The target is a DUF3597 domain-containing protein from Nocardia.

Target sequence: MTGNQSTSDNVDTSTAETTNADSNGTDDRLVASLREVGLSDRQIDGLARALDADGHVGQNGTFGPKVSGWLFRFRTEEATSVVAAVIALLTNHLGLPTTS

Starting nanobody, numbered sequentially along its chain: QVQLQESGGGLVQAGGSLRLSCAASGNISIIAVMGWYRQAPGKERELVASILSEEYTYYADSVKGRFTISRDNAKNTVYLQMNSLKPEDTAVYYCAAERKDPRYGSFPPLGEYDYWGQGTQVTVSS

Here is the predicted structure of the unmutated complex.
């Protein structure tokens, strides 16, 4: 908010950066990429819930149990190229190893 | 190495039941998904059912409501309970396992199964 009522108070100077900009920014980028790959809003919502349940972290260098369960079902419904793209996006989002 | 050993196949009358078992041994910590495929004479191998280590399961439409997959992680064994069997269920049933793939976080994008059993014959007579 550039003023008291303007949007600049929500963005630039507000304490706490209480707007949760980092969390919102991360979620927005992932969501946009998932839509570009072709996921529906329902699929994205399900994945977001799985990520929340896993705490937005991997486990032992791989996905946590809820994201793994979501992927297990997702890969039976979608083309291999779509599944690969989603796995790559999630791997990057979670900071997991991609290659050795 | 992972080894898969099937058991429980045989001959059964239409409408009957069989329970297949698949025991995994060796380096089992690297296994993510286990499942059952079948291949009838002259047909391609098809996925029948699969299970992640949690209670996430998949069934082919042709077996939904009749077959149940389950997993005993303590014994590293997967079961396929087959009820209301039909002659078209006649096939060699293969246990298969898919390893975790650290390149993709845990699952290969193609769903390729790395390990296969030798198969067990199921014959359903009319």

Every structure and binding outcome here comes from computation rather than experiment.

The I51D substitution in the binder's CDR2 made predicted binding worse. The isoleucine had only grazed target F72, and the mutant could not be placed reliably on the target. Position 51 usually faces a nanobody's core, so a charge there may have unsettled the loop.

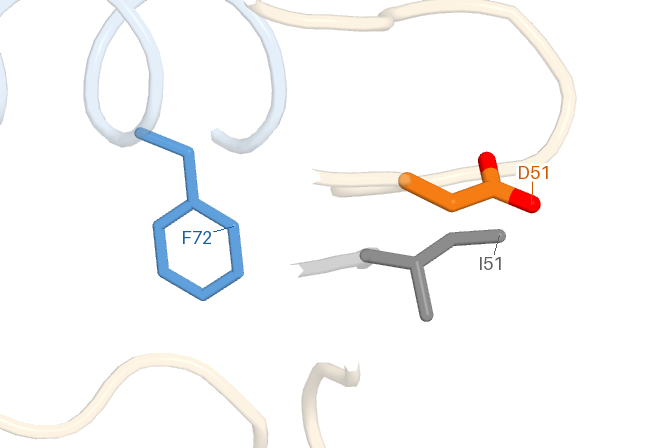
I51D beside target F72, with the old side chain gray, the new one orange and the target blue. Only one of the repeated predictions is pictured each time, with dashes for its possible hydrogen bonds; only those that persist from model to model count as bonds in the text.

I28T+P102I was expected to leave binding about as it was, and was not kept. Position 28 in CDR1 made no steady contact either way, while position 102 in CDR3 went from brushing target P97 to brushing T62 and F63. Binder Y104 lost its packing on target I87, and binder G105 its hydrogen bond to T62, at little apparent net cost.

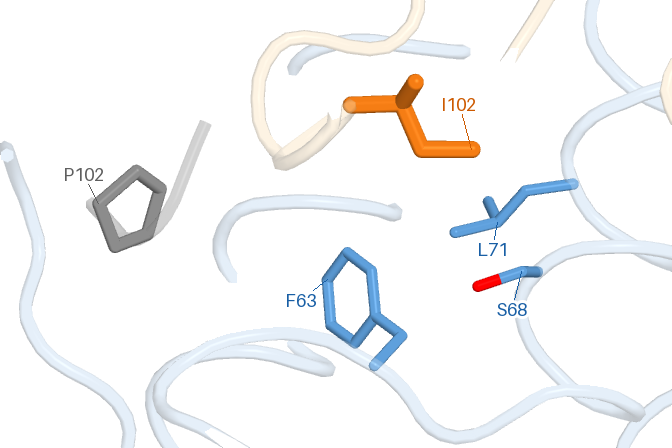
P102I with target F63, S68 and L71, the old binder laid onto the new pose.

F107Y was probably a neutral change for modelled binding, so the starting design remained the incumbent. This CDR3 phenylalanine had rested against S68, L71 and R75 on a target helix. Tyrosine preserves the ring, which may explain the tolerance, though the mutant's pose was uncertain.

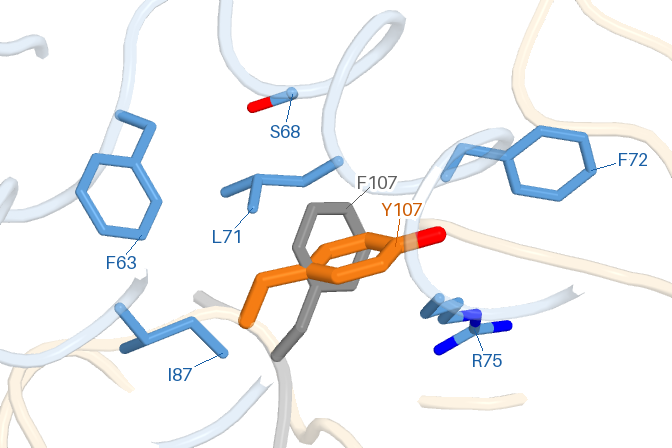
F107Y among target F63, S68, L71, F72, R75 and I87.

With S50V+Y104G+F107T, the binder was predicted to engage the target less readily. Its S50 had met target F72, its Y104 had met I87, and its F107 had lain along the helix. No dependable pose emerged. Removing two rings plausibly cost packing, but no single substitution could be blamed.

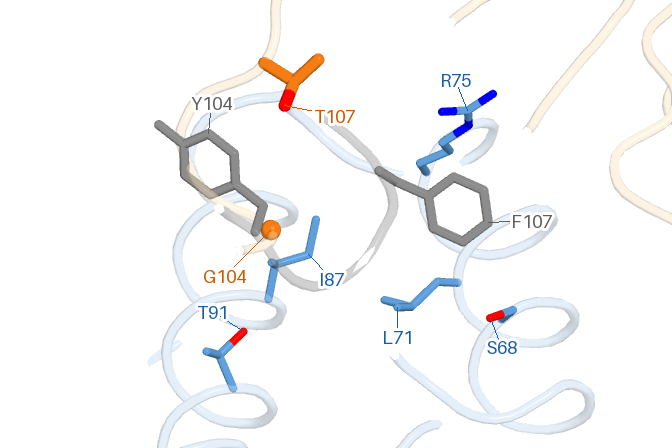
F107T and Y104G laid onto the earlier pose, near target S68, L71, R75 and I87.

In the Y56R mutant, computed recognition of the target was poorer than in the incumbent. The CDR2 tyrosine had covered target G69, F72 and R73. Arginine would remove that ring and bring a positive charge near R73, a possible mismatch that the uncertain structure could not confirm.

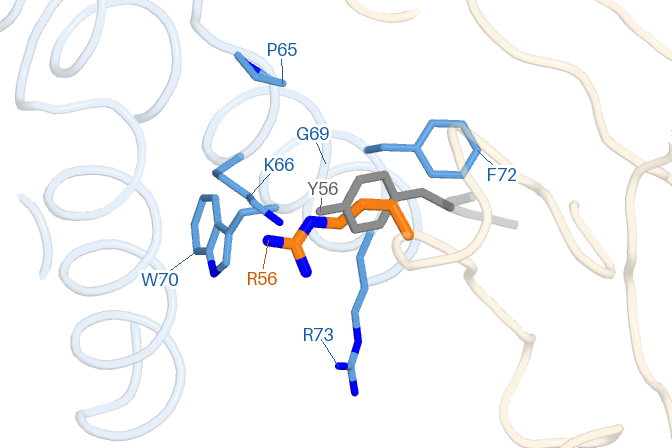
Y56R near target K66, G69, F72 and R73.

E98Y+P109H, both in CDR3, made the nanobody a worse predicted binder. Its E98 had formed a salt bridge with target R75, and its P109 had lightly touched V83 and I87. The new contacts were unresolved, but two bulkier side chains may have been hard to accommodate.

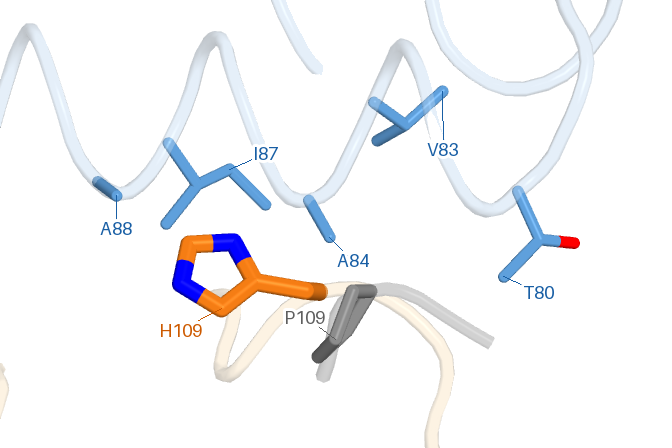
P109H laid onto the earlier pose, near target V83, A84 and I87.

E55L+Y104W+F107K was expected to weaken binding. It removed a CDR2 acid at the edge of target R73, enlarged the ring that had met I87, and put lysine beside target L71 and R75. The pose was unreliable, though a positive charge seems ill suited to those last two neighbours.

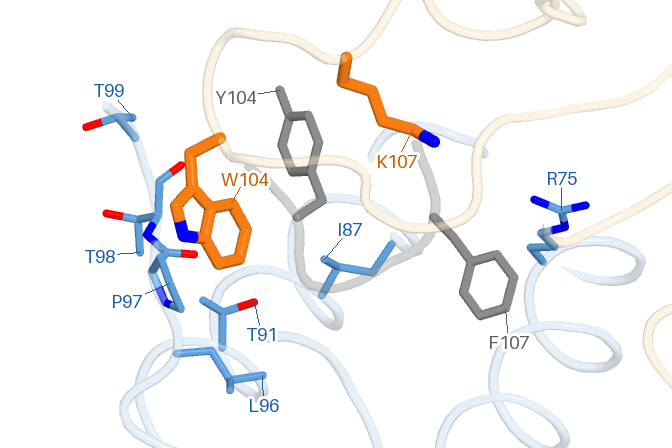
Y104W and F107K laid onto the earlier pose, near target R75, I87 and T91.

V33I+E98Q+L110A was probably a better binder by the predictions, and became the incumbent. In CDR1, I33 kept the contact with target F72 using a larger side chain. In CDR3, Q98 replaced the salt bridge to target R75 with a hydrogen bond, while position 110 traded packing on T80 for a backbone hydrogen bond to R75. Binder P109 also settled against target V83, and binder Y56 left R73. The gain could not be assigned to any one substitution.

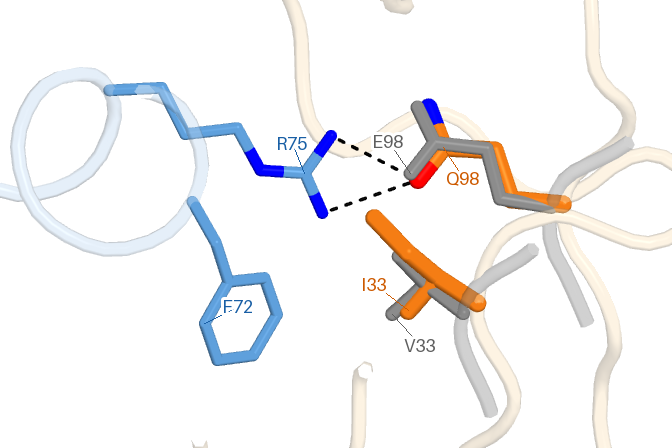
V33I and E98Q beside target F72 and R75.

Carrying T57I+P109T, the modelled binder bound less readily. Position 57 in CDR2 only skimmed target F72 before and after. The proline, however, had packed against target V83, A84 and I87, of which threonine retained only A84. Binder A110 also lost its bond to R75, and these losses seemingly outweighed renewed packing of binder S50 on F72.

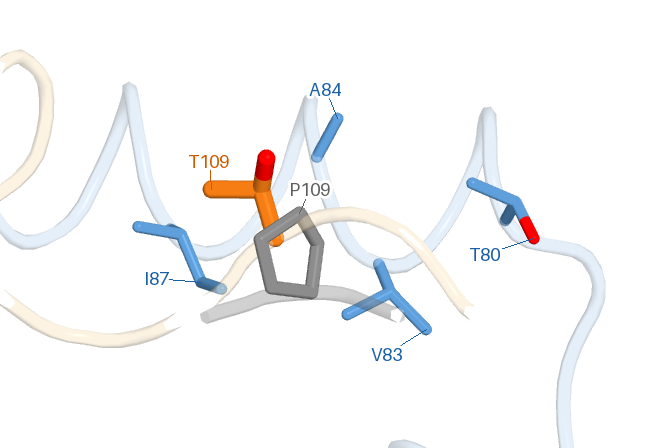
P109T near target T80, V83, A84 and I87.

In the Y104F+F107Y+A110F mutant, predicted recognition was far poorer than in the incumbent. Binder Y104 had no stable contact by then, but F107 sat among target F63, S68, L71, F72 and I87, and the binder's A110 backbone bonded to R75. Added bulk may have crowded this region, although there was no trustworthy pose to check.

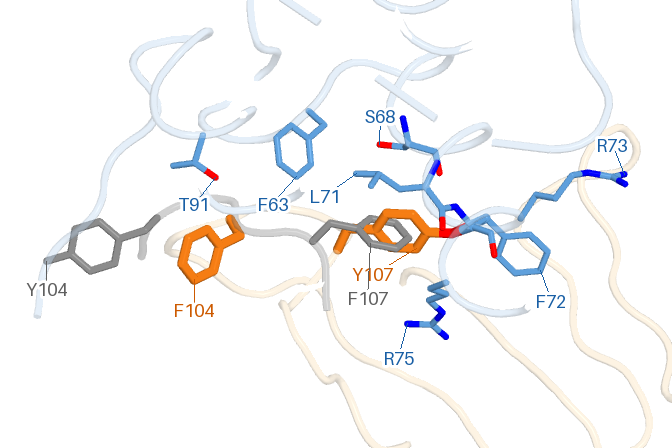
F107Y and Y104F with target F63, L71, F72, R75 and T91.

Y104L made essentially no difference to predicted binding and was set aside. Neither tyrosine nor leucine held a steady target contact, which fits that result, although binder A110 lost its hydrogen bond to target R75.

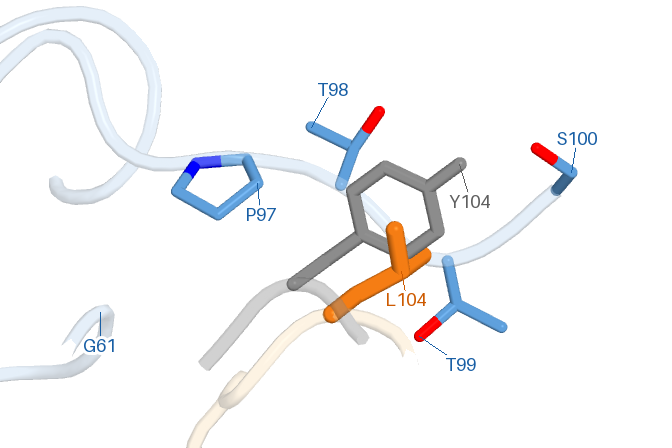
Y104L near target G61 and P97 through S100.

Q98E+F107Y was expected to weaken binding. It restored the acid facing target R75 and added a hydroxyl in the largely hydrophobic site around binder position 107, leaving the placement uncertain. The earlier neutrality of F107Y hints that glutamine was preferable at 98, but that result came from a different background.

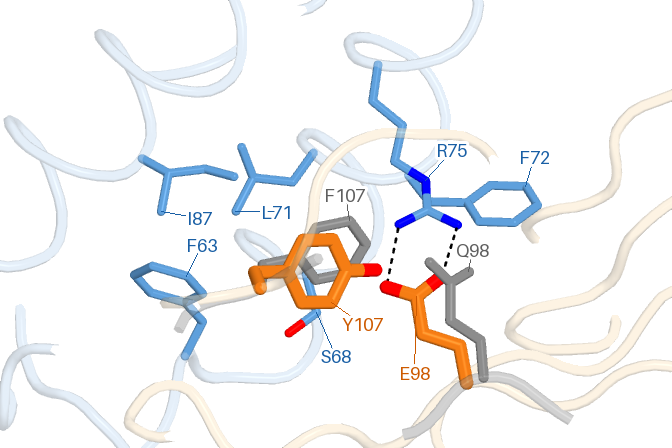
F107Y and Q98E with target F63, L71, F72 and R75.

F107N was probably a far worse binder, going by the computation. Small, polar asparagine could hardly replace a ring nestled among target F63, L71, F72 and I87. No convincing complex emerged, but this lone substitution pointed to position 107 as a hydrophobic anchor.

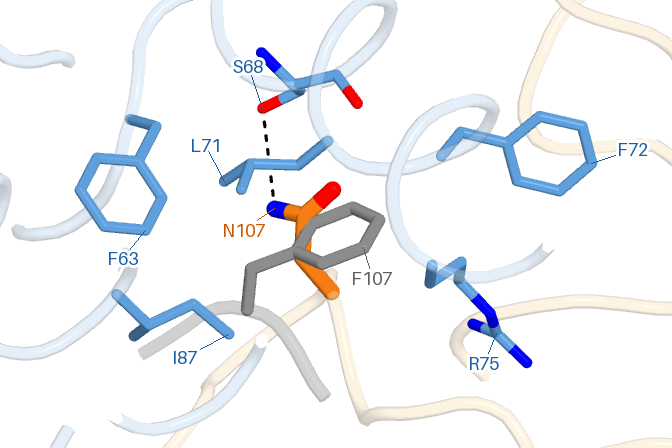
F107N among target F63, S68, L71, F72, R75 and I87.

With Y56M+Y58D+G111E, the nanobody was predicted to bind the target less readily. Both CDR2 tyrosines had leaned on target F72, with Y56 also covering G69, while G111 in CDR3 had only just reached target R75. The mutant found no reliable placement. Stripping two rings from around F72 was a plausible cause, though the two added negative charges could also have mattered.

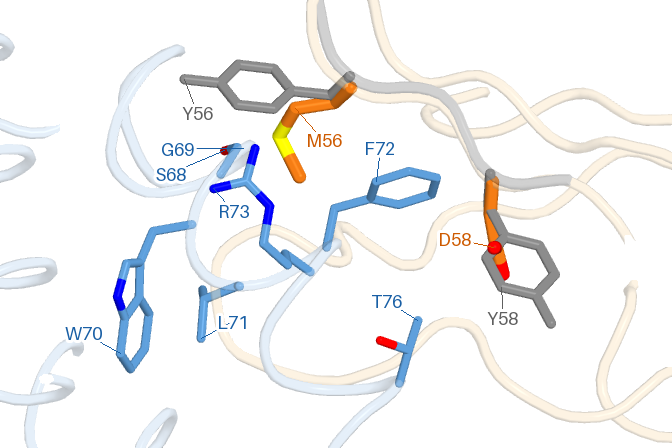
Y56M and Y58D laid onto the earlier pose, near target G69, F72 and T76.

In the Y104L+S106G mutant, computed recognition of the target was greatly improved, and it became the incumbent. Neither CDR3 position had held a steady contact; now L104 packed against target I87 and G106 brushed T62. Binder S50 met target F72, binder R103 reached T99, and binder G105 switched its hydrogen bond from T62 to the backbone of F63. The binder's P108 lost a bond to R75, and its P109 left V83. Since Y104L alone had been neutral, the glycine appeared decisive, by itself or together with leucine, perhaps because it let CDR3 bend differently.

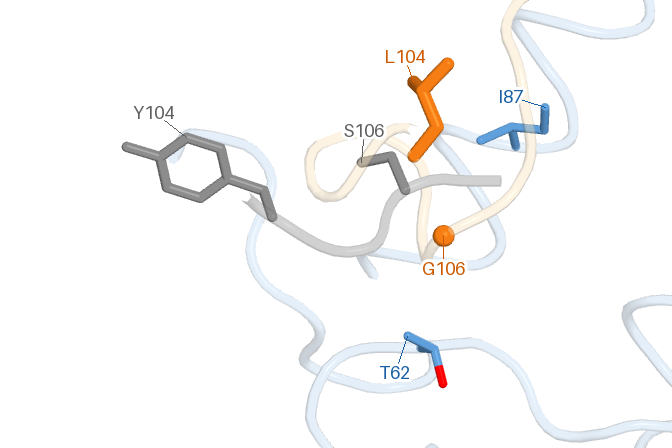
Y104L and S106G with target T62 and I87, the old binder laid onto the new pose.

I51L+Y58K, both in CDR2, made modelled binding far worse. The isoleucine had made only glancing contact with target F72, whereas the tyrosine had lain against both F72 and T76. Lysine would give up that flat surface and bring a positive charge toward a helix that already carries several. With an uncertain pose and two substitutions at once, that explanation remained tentative.

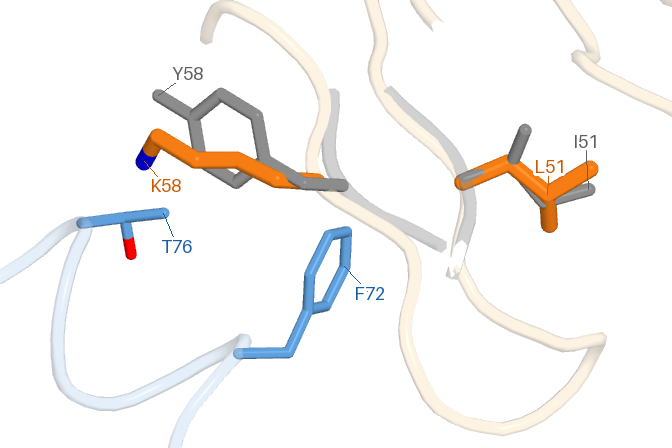
Y58K and I51L laid onto the earlier pose, near target F72 and T76.

L104S was expected to improve binding, and this mutant took over as the incumbent. Serine still rested against target I87, as leucine had, and the backbones of binder P108 and A110 both gained hydrogen bonds to target R75. The contact at position 104 itself did not explain the gain. The smaller side chain may instead have let the rest of CDR3 settle more closely against the helix.

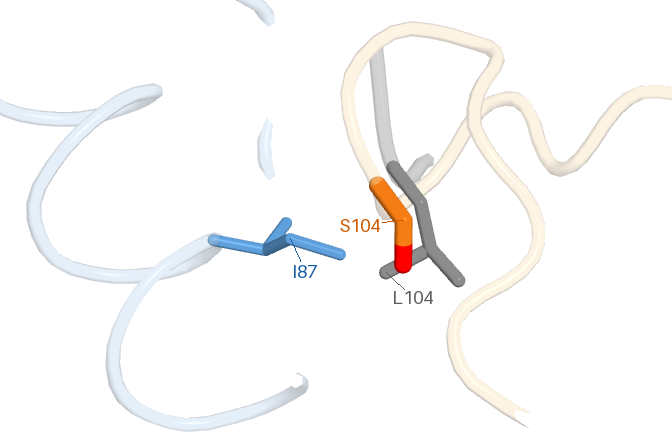
L104S beside target I87.

A110G was probably a worse binder according to the predictions, and was dropped. Alanine's backbone had been hydrogen-bonded to target R75, while glycine merely skirted R75 and T80. Binder S50 lost its packing on target F72, binder R103 left T99, and binder G105 moved its hydrogen bond from F63 back to T62. New packing of binder F107 against target S68 and I87 apparently did not compensate. Glycine may have made this end of the loop too flexible.

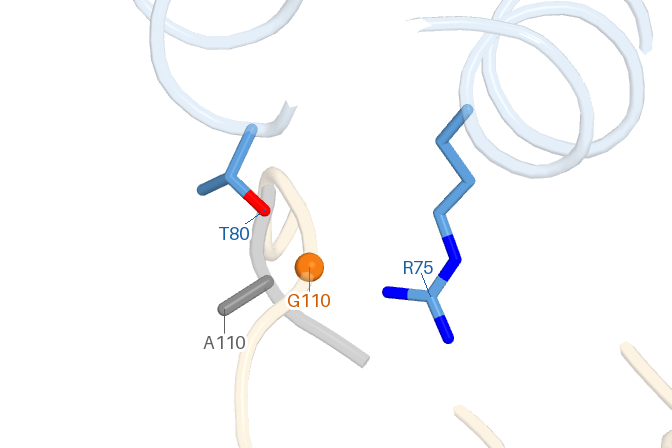
A110G near target R75 and T80.

The best design overall was therefore the L104S mutant, which differed from the starting nanobody by V33I+E98Q+Y104S+S106G+L110A. It was predicted to bind far better than the start, with moderate confidence in the modelled interface.

Final sequence: QVQLQESGGGLVQAGGSLRLSCAASGNISIIAIMGWYRQAPGKERELVASILSEEYTYYADSVKGRFTISRDNAKNTVYLQMNSLKPEDTAVYYCAAQRKDPRSGGFPPAGEYDYWGQGTQVTVSS

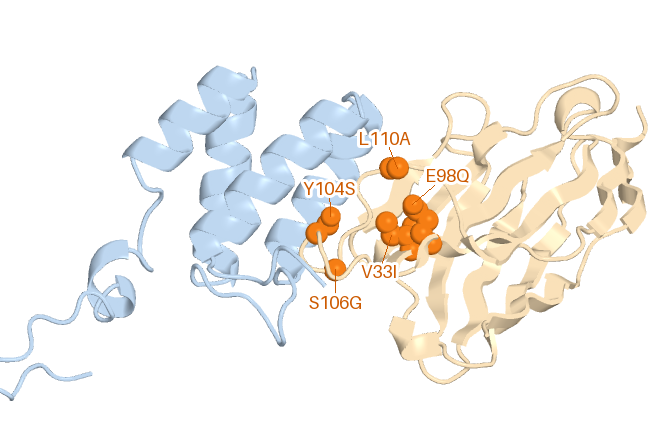
The whole final complex, with the target pale blue, the binder pale orange and the side chains that differ from the start as orange spheres.

For this target, the predictions favor a binder that surrounds target F72 and anchors a ring beside it. Binder I33, S50, L52, Y56 and Y58 enclosed F72, and every mutant that replaced either tyrosine fared worse. Binder F107 supplied the anchor, against target F63, L71, F72 and R75. Phenylalanine is the safest choice there: tyrosine was tolerated alone in the starting design, but every mutant with a nonaromatic residue at 107 lost predicted binding.

Target R75 appears best met by hydrogen bonds, from a glutamine at binder position 98 and from the backbones of P108 and A110. Around those bonds, the computed results favor a compact CDR3, with serine at 104 and proline at 109 against target I87, glycine at 106, and alanine at 110. They argue against placing positive charges along the target's helix, adding bulky rings at binder positions 98, 109 or 110, or trimming 110 all the way to glycine, although several of these warnings rest on mutants with more than one substitution.